Mutating an antibody Fv against the ICEBs1 excisionase

The target was the ICEBs1 excisionase from Bacillota, a small protein that helps a mobile DNA element leave the chromosome. The site combined a helical surface, where hydrophobic and charged side chains lay together, with a loop near the C-terminal end.

The target sequence was: MVSTELFIKAAEIAKVMGKSKSYGYKIVRELNKELAQKGYMIVEGQTNRQYFYERFYGLIPAKGDD

The binder, an antibody Fv, started as: VH: EVQLLESGGGLVQPGGSLRLSCAASGFTFDLYIMSWVRQAPGKGLEWVSAIGPLGDNTYYADSVKGRFTISRDNSKNTLYLQMNSLRAEDTAVYYCARIEVLMSGAFGLWGRGTLVTVSS VL: QSVLTQPPSVSAAPGQKVTISCSGSSSNIGSYHVSWYQQLPGTAPKLLIYDNSNRPSGIPDRFSGSKSGTSATLGITGLQTGDEADYYCGTFDSSLNSWVFGGGTKLTVL

Predicted structure:
Amino acid sequence: MVSTELFIKAAEIAKVMGKSKSYGYKIVRELNKELAQKGYMIVEGQTNRQYFYERFYGLIPAKGDD
Amino acid sequence: EVQLLESGGGLVQPGGSLRLSCAASGFTFDLYIMSWVRQAPGKGLEWVSAIGPLGDNTYYADSVKGRFTISRDNSKNTLYLQMNSLRAEDTAVYYCARIEVLMSGAFGLWGRGTLVTVSS
Amino acid sequence: QSVLTQPPSVSAAPGQKVTISCSGSSSNIGSYHVSWYQQLPGTAPKLLIYDNSNRPSGIPDRFSGSKSGTSATLGITGLQTGDEADYYCGTFDSSLNSWVFGGGTKLTVL
Repeated sequence: MVSTELFIKAAEIAKVMGKSKSYGYKIVRELNKELAQKGYMIVEGQTNRQYFYERFYGLIPAKGDD
Repeated sequence: EVQLLESGGGLVQPGGSLRLSCAASGFTFDLYIMSWVRQAPGKGLEWVSAIGPLGDNTYYADSVKGRFTISRDNSKNTLYLQMNSLRAEDTAVYYCARIEVLMSGAFGLWGRGTLVTVSS
Repeated sequence: QSVLTQPPSVSAAPGQKVTISCSGSSSNIGSYHVSWYQQLPGTAPKLLIYDNSNRPSGIPDRFSGSKSGTSATLGITGLQTGDEADYYCGTFDSSLNSWVFGGGTKLTVL
């Protein structure tokens, strides 16, 4: 199943990472702290799906346009 | 205070093995991609290896593939580099570095380095 | 041979300006953001510039960076004797699937 949701919930993060729900909420809090400092919209209990996957599974940097 | 501290360098003969450690403190270690970068005496910087926050994605420079293994133990906030089949050209100061995803993969935090000398 | 080409050395008097070039290709500088590192004698490298032109906190604005095409430039104005160091550009290279650095530029302040 391919998700088109902008956000990913802590429980799904825990499943993807093979960790506890409590760890999933820790990740949400840490990523949202980073995103909020950069002015991005945040929602409690979930975080940006693309950012999560890039942060933890995207070892190669994103390409820059300029 | 945010800090990386390498250890485990020393003198080793060609063909030998050595394991480097890097102790991280002052930040949430398991959120970060970590890397080893080396510098031969009097020479420039050379990227060696990188490992994802969970330890399951690894990358290596061609010069070390098959000989070096990067790993991490997030419960101990420690990064490792197992170096096997060492050669004279592996002689360098080895730096532990933190990769900054929010800075497009720049190396934002560096340790002080540990010297590895491969010599008969 | 470094993947990214820098002049081996540059020099200028205190108070003057220098630029340090970094030449690459479409597989590296042409596709990815460039960072710059300062290495003072006997110390570890320190991040100076990221995302081509951004300064981390604590880096004074007399350090600047830019990128055009497959080349990047570090600019340093108001040179001080404490700026004597080696300077490295760095980026990712998609053809090598690796982080790559320039060969380094030694700055002498005379």

All structures and outcomes here came from computational prediction, not measurement, and real binding may differ. Residues were numbered sequentially along each chain.

At the start, heavy-chain D30, L31, P53, L54, V101 and L102 lay against the target's helices. Heavy-chain I33 and Y59 met the beginning of its loop, and light-chain S31, Y32, H33, F92 and W99 followed that loop from I60 to G64. Each variant was built from the best design so far, the current lead, and compared with it.

The first variant paired heavy-chain G52W with light-chain Y32L and was predicted to bind less tightly than the starting design. The glycine, in CDR-H2, had only grazed target L59, while the tyrosine, in CDR-L1, had rested on target P61, A62 and K63. The variant could not be placed reliably on the target, and neither mutation could be blamed alone.

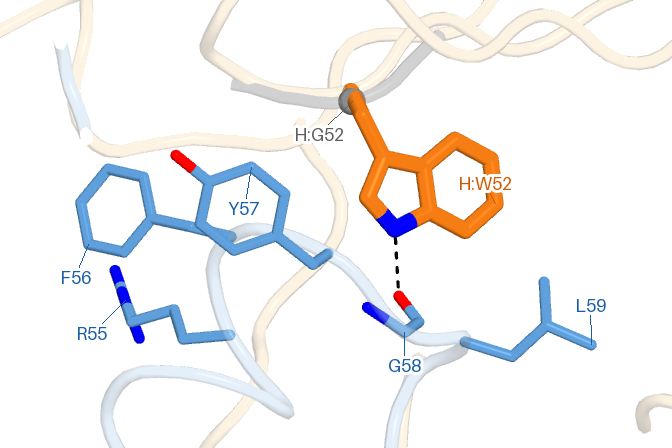
Heavy-chain G52W is shown near target R55 to L59, with the old side chain gray, the new one orange and target residues blue. Each close-up shows one of several predicted models, with close polar atoms joined by dashes; the discussion ignores those that don't recur across predictions.

Heavy-chain L102I, in CDR-H3, was modelled as a strongly affinity-enhancing change. Leucine had touched target E34, K38 and Y51. Isoleucine stayed against K38 and Y51 and added a backbone hydrogen bond to K38. Elsewhere, heavy-chain V101 reached target E54, and light-chain D51 formed a salt bridge with target K38. Moving the side chain's branch closer to the backbone may have let both chains settle better against the helices. This variant became the current lead.

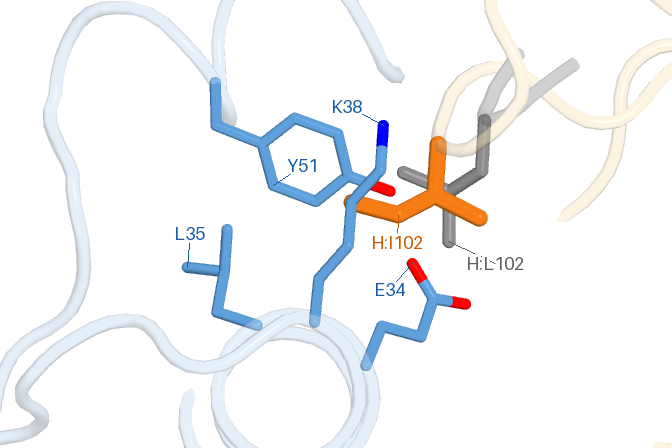
Heavy-chain L102I is shown with target E34, L35, K38 and Y51.

Between the current lead and the light-chain Y32V variant, the better predicted binder was the lead, by far. Where tyrosine had covered target P61 through K63, valine only brushed P61 and A62. The backbone hydrogen bond between light-chain S31 and target G64 also disappeared. Valine was probably too short to replace the ring.

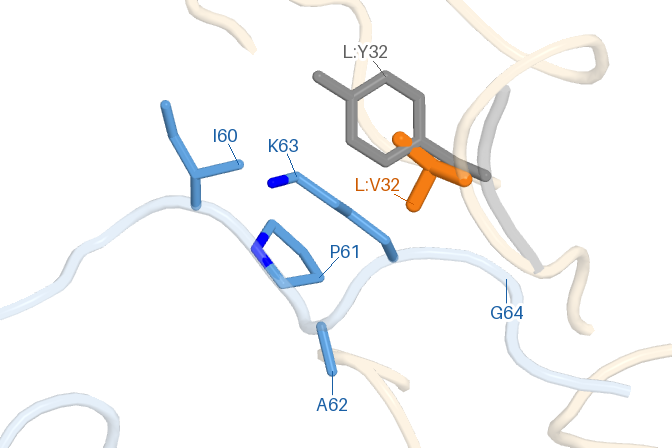
Light-chain Y32V is shown beside target I60 to G64.

The heavy-chain L31F variant was expected to bind the target better. In CDR-H1, leucine had contacted target E30 and F56 and made a backbone hydrogen bond to R55. Phenylalanine kept all of this and extended to target Y23, K26 and I27, suggesting that the larger ring filled a nonpolar patch more completely. It was carried forward with L102I.

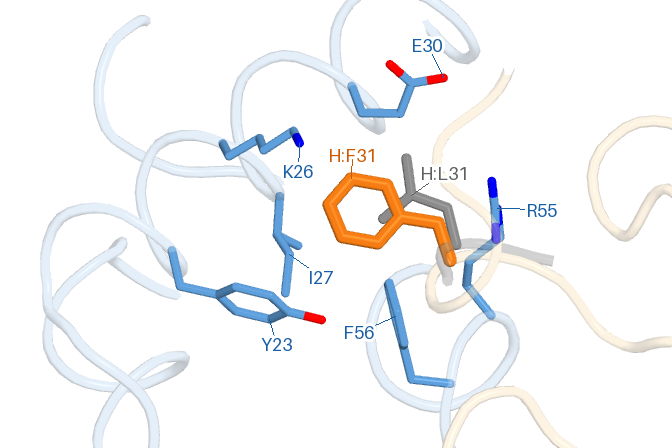
Heavy-chain L31F is shown among target Y23, K26, I27, E30, R55 and F56.

With light-chain Y32D set against the current lead, the computed advantage went heavily to the lead. No dependable bound structure emerged. Aspartate, short and charged, would presumably offer little of the broad surface that tyrosine had laid on target P61, A62 and K63.

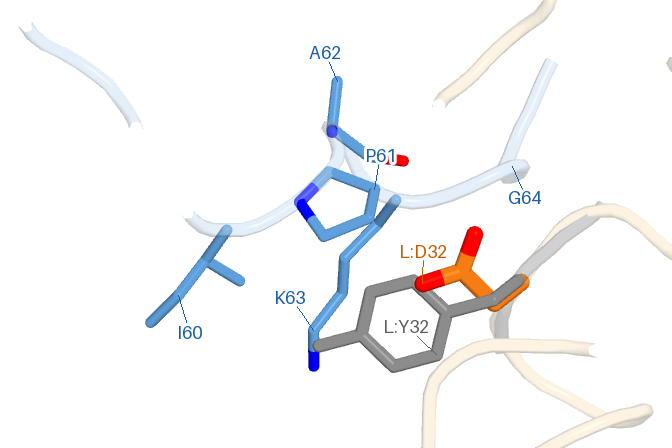
Light-chain Y32D is laid onto the earlier design's pose, beside target I60 to G64.

The heavy-chain F31Y variant was predicted to bind far less tightly than the current lead. Tyrosine retained target I27, E30 and F56 and the backbone bond to R55, but lost Y23 and K26. The only chemical difference was a hydroxyl, which may have been hard to accommodate without a hydrogen-bonding partner.

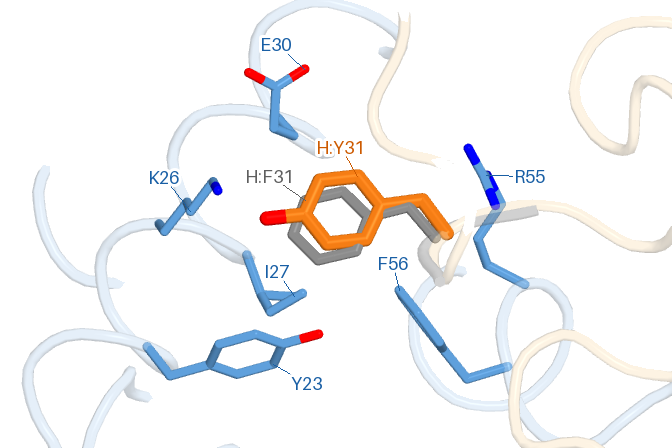
Heavy-chain F31Y is shown among target Y23, K26, I27, E30 and F56.

Light-chain F92L, in CDR-L3, was modelled as a sharply affinity-reducing change. Phenylalanine had sat against target I60 and P61, and with leucine the binding arrangement became uncertain. Since both side chains are hydrophobic, the ring's reach or flat shape probably mattered.

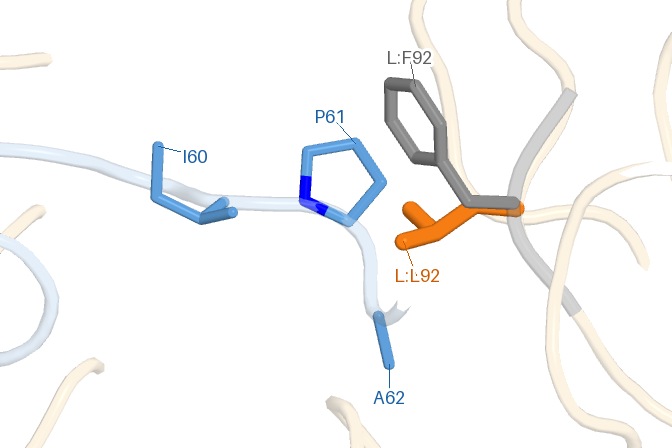
Light-chain F92L is shown with target I60, P61 and A62.

Of the current lead and the heavy-chain I33V variant, neither was clearly the better predicted binder. This CDR-H1 position still contacted target L59 despite being a carbon shorter. Heavy-chain V101 lost touch with target Y51 and E54, at no evident cost. The lead kept its isoleucine.

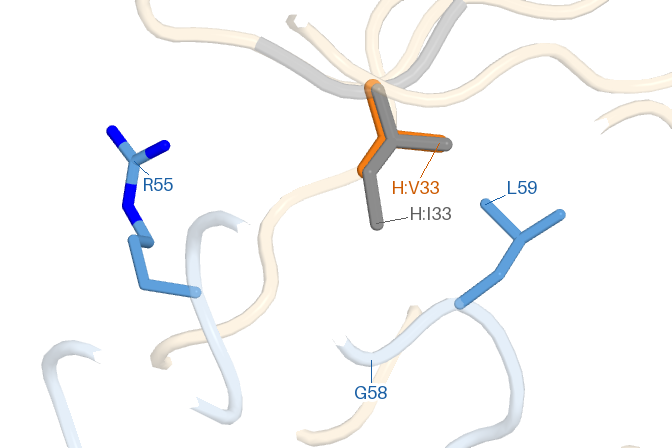
Heavy-chain I33V is shown with target R55, G58 and L59.

The heavy-chain F31E variant was expected to bind much worse. It gave no trustworthy pose, so the reason could only be inferred. Glutamate removed the ring that had nestled among target Y23, I27 and F56, and would have brought a negative charge close to target E30.

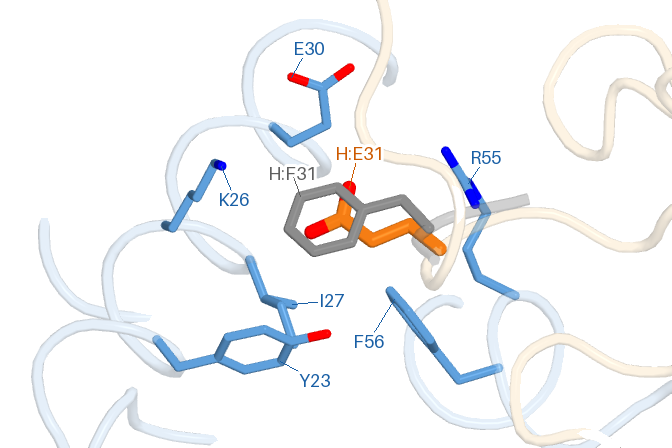
Heavy-chain F31E is laid onto the earlier design's pose, near target Y23, I27, E30 and F56.

For light-chain Y32S against the current lead, the predicted advantage lay with the lead by a wide margin. The complex could not be modelled with confidence. Serine kept a hydroxyl but had no ring to span target P61 through K63, suggesting that a hydroxyl alone could not do tyrosine's job.

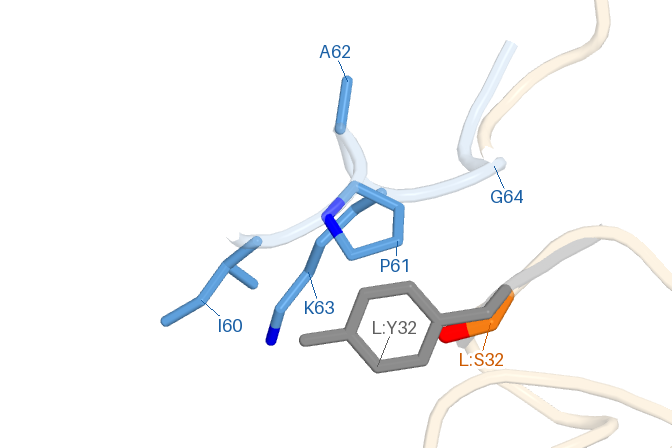
Light-chain Y32S is laid onto the earlier design's pose, beside target I60 to G64.

The heavy-chain T28E variant was computed to bind about as tightly as the current lead. Threonine, in CDR-H1, had scarcely reached target K26, whereas glutamate lay against it and formed a salt bridge. Such pairs often gain little because both charges must give up water, which may have applied here. The mutation was not kept.

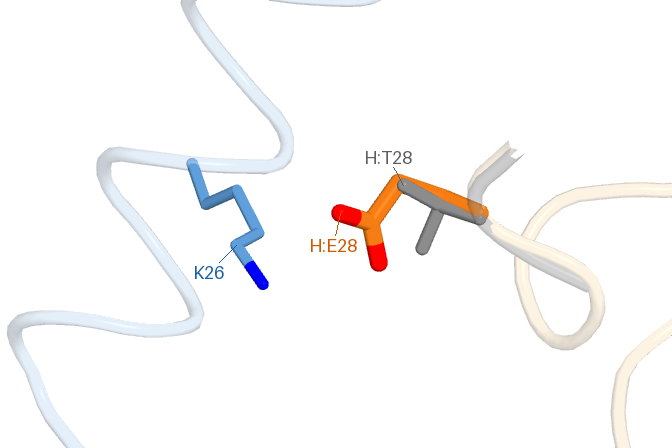
Heavy-chain T28E is shown with target K26.

Heavy-chain N57Y, in CDR-H2, was predicted to be an affinity-reducing change. Asparagine had hydrogen-bonded to the backbone of target Y57 and touched target L59. The new tyrosine contacted both but lacked that bond, and heavy-chain L54 came away from target Y57. The extra bulk apparently did not repay those losses.

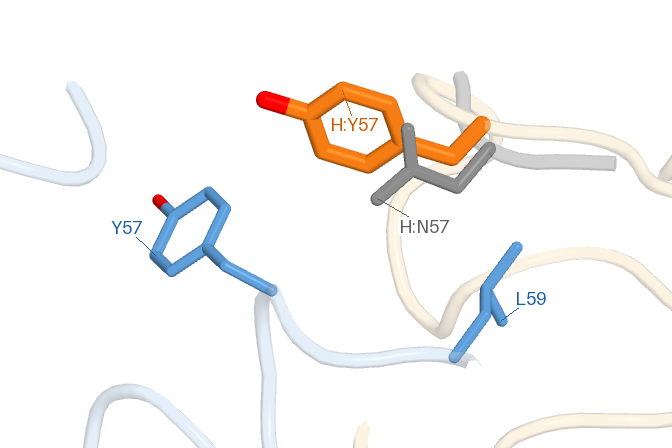
Heavy-chain N57Y is shown with target Y57 and L59.

Between the current lead and the heavy-chain G105L variant, the lead was by far the better modelled binder. This CDR-H3 glycine had made only glancing contact with target P61. Leucine yielded no reliable placement, perhaps because there was too little room or because the CDR needed glycine's flexibility.

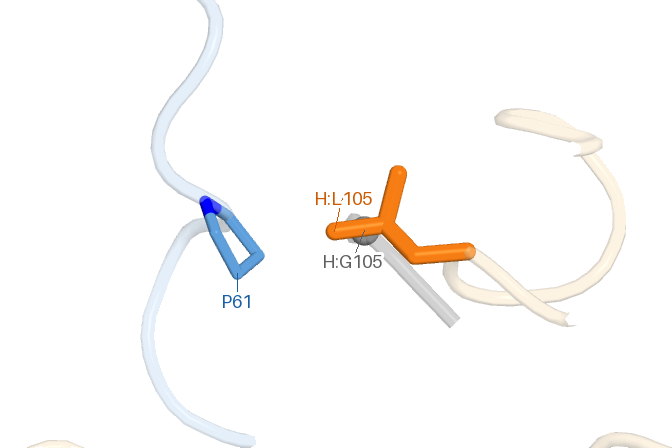
Heavy-chain G105L is shown with target P61.

The variant combining heavy-chain Y59V and light-chain G30H was expected to bind better. In CDR-H2, valine kept tyrosine's contact with target L59 but gave up I60. In CDR-L1, glycine had skimmed target D65, and histidine found no consistent partner. Elsewhere, heavy-chain T28 gained a hydrogen bond to target K26, and light-chain S31 settled against target K63. The contacts at the mutated positions did not explain the gain, and neither mutation was tested alone. Both entered the current lead.

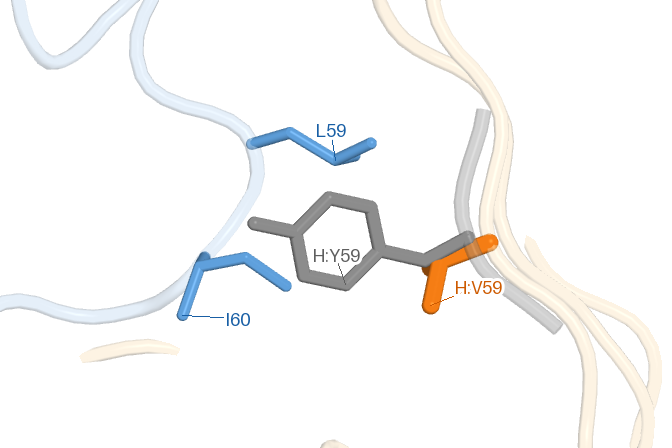
Heavy-chain Y59V is shown with target L59 and I60.

Heavy-chain D30E with light-chain Y32W, set against the current lead, gave roughly a tie in predicted binding. Glutamate lost aspartate's hydrogen bond to target Y23 and only brushed Y23 and F56. Tryptophan held target P61 and K63, though not A62. The contacts just gained by heavy-chain T28 and light-chain S31 vanished too. Another aromatic ring thus seemed tolerable on the target loop, at least in this pairing, but the lead stayed unchanged.

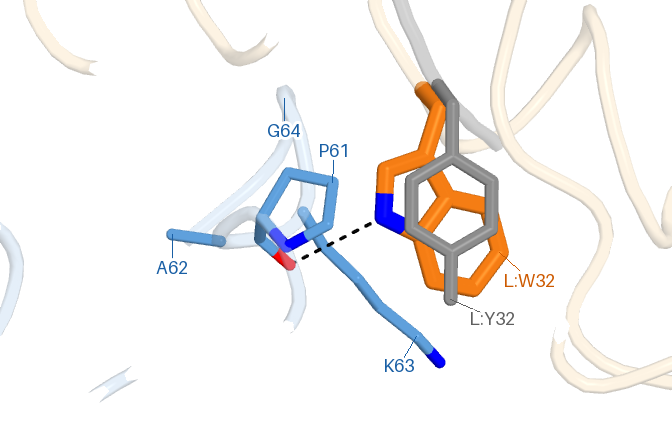
Light-chain Y32W is shown beside target P61 to G64.

The variant carrying heavy-chain I102L and light-chain Y32R was predicted to bind far less tightly than the current lead. The restored leucine touched only target E34, losing K38 and Y51. Arginine hydrogen-bonded to the backbone of target P61 and contacted K63, but lacked tyrosine's packing on P61 and A62. Heavy-chain T28 lost its bond to target K26, while heavy-chain Y32 and light-chain S31 no longer rested on target R55 and K63, respectively. Earlier results suggested that either mutation could have contributed.

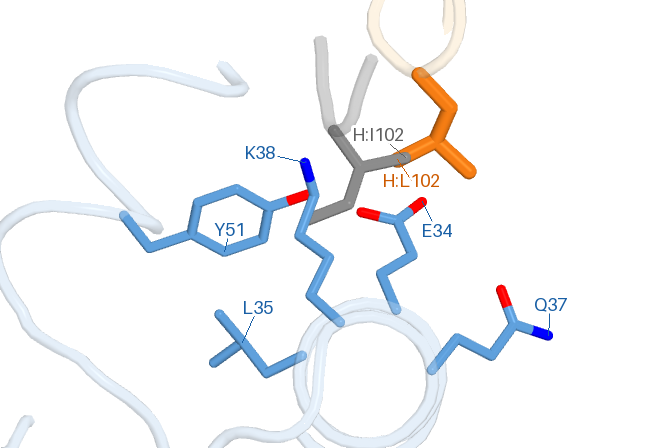
Heavy-chain I102L is shown with target E34, L35, Q37, K38 and Y51.

Light-chain S31Q was modelled as an essentially affinity-neutral change. Glutamine exchanged serine's packing against target K63 for a hydrogen bond, and the backbone-to-backbone bond with target G64 survived. That bond did not involve the side chain, which may explain the tolerance. The lead retained serine.

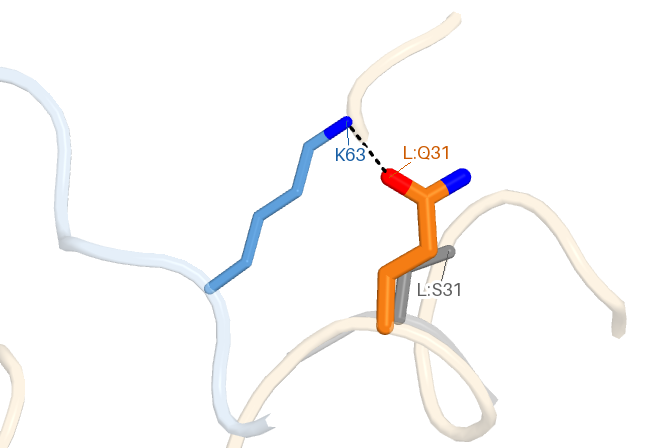
Light-chain S31Q is shown with target K63.

Of the current lead and the variant with heavy-chain G105V and light-chain D51N, the lead was much the better predicted binder. Valine made fuller contact with target P61 than glycine had, but neutral asparagine, in CDR-L2, lost aspartate's salt bridge to target K38. Heavy-chain I102 also lost its packing and backbone bond with K38, and heavy-chain Y32 lifted off target R55. Lost charge pairing, crowding by valine, or both could have been responsible.

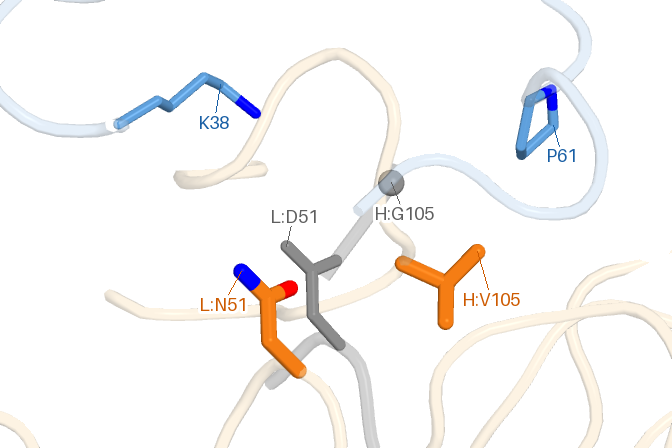
Heavy-chain G105V and light-chain D51N are shown with target K38 and P61.

The best design overall carried heavy-chain L31F, Y59V and L102I with light-chain G30H. It was predicted to bind far better than the start, with a confidently modelled interface.

Its sequence was: VH: EVQLLESGGGLVQPGGSLRLSCAASGFTFDFYIMSWVRQAPGKGLEWVSAIGPLGDNTVYADSVKGRFTISRDNSKNTLYLQMNSLRAEDTAVYYCARIEVIMSGAFGLWGRGTLVTVSS VL: QSVLTQPPSVSAAPGQKVTISCSGSSSNIHSYHVSWYQQLPGTAPKLLIYDNSNRPSGIPDRFSGSKSGTSATLGITGLQTGDEADYYCGTFDSSLNSWVFGGGTKLTVL

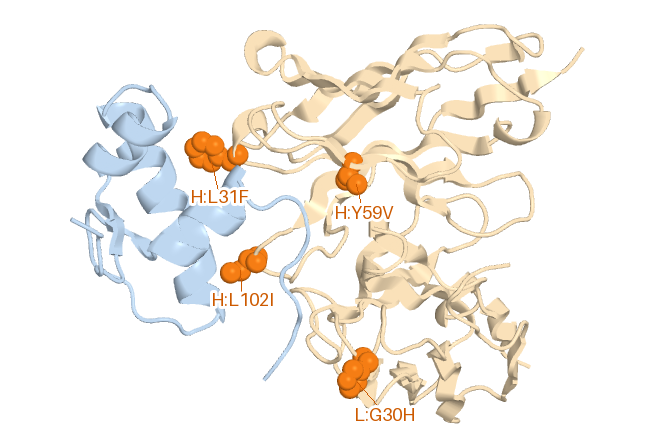
The whole final complex is shown with the target pale blue, the binder pale orange and the side chains that differ from the start as orange spheres.

So what did this target want from a binder? On the helices, the predictions favored hydrophobic side chains of a particular shape: phenylalanine at heavy-chain 31, against target Y23, I27 and F56, and isoleucine over leucine at heavy-chain 102, against target K38 and Y51. The favored designs also paired target K38 with acidic light-chain D51, although that residue was never changed alone.

Along the target loop, they favored aromatic rings at light-chain 32 and 92 around P61, glycine at heavy-chain 105, and asparagine over tyrosine at heavy-chain 57. Heavy-chain V59 and light-chain H30 were supported only as a pair. New polar contacts from mutating heavy-chain 28 or light-chain 31 brought no clear predicted gain. The changes to avoid, by these predictions, were a hydroxyl or negative charge at heavy-chain 31, bulk at heavy-chain 105, and the loss of either light-chain ring.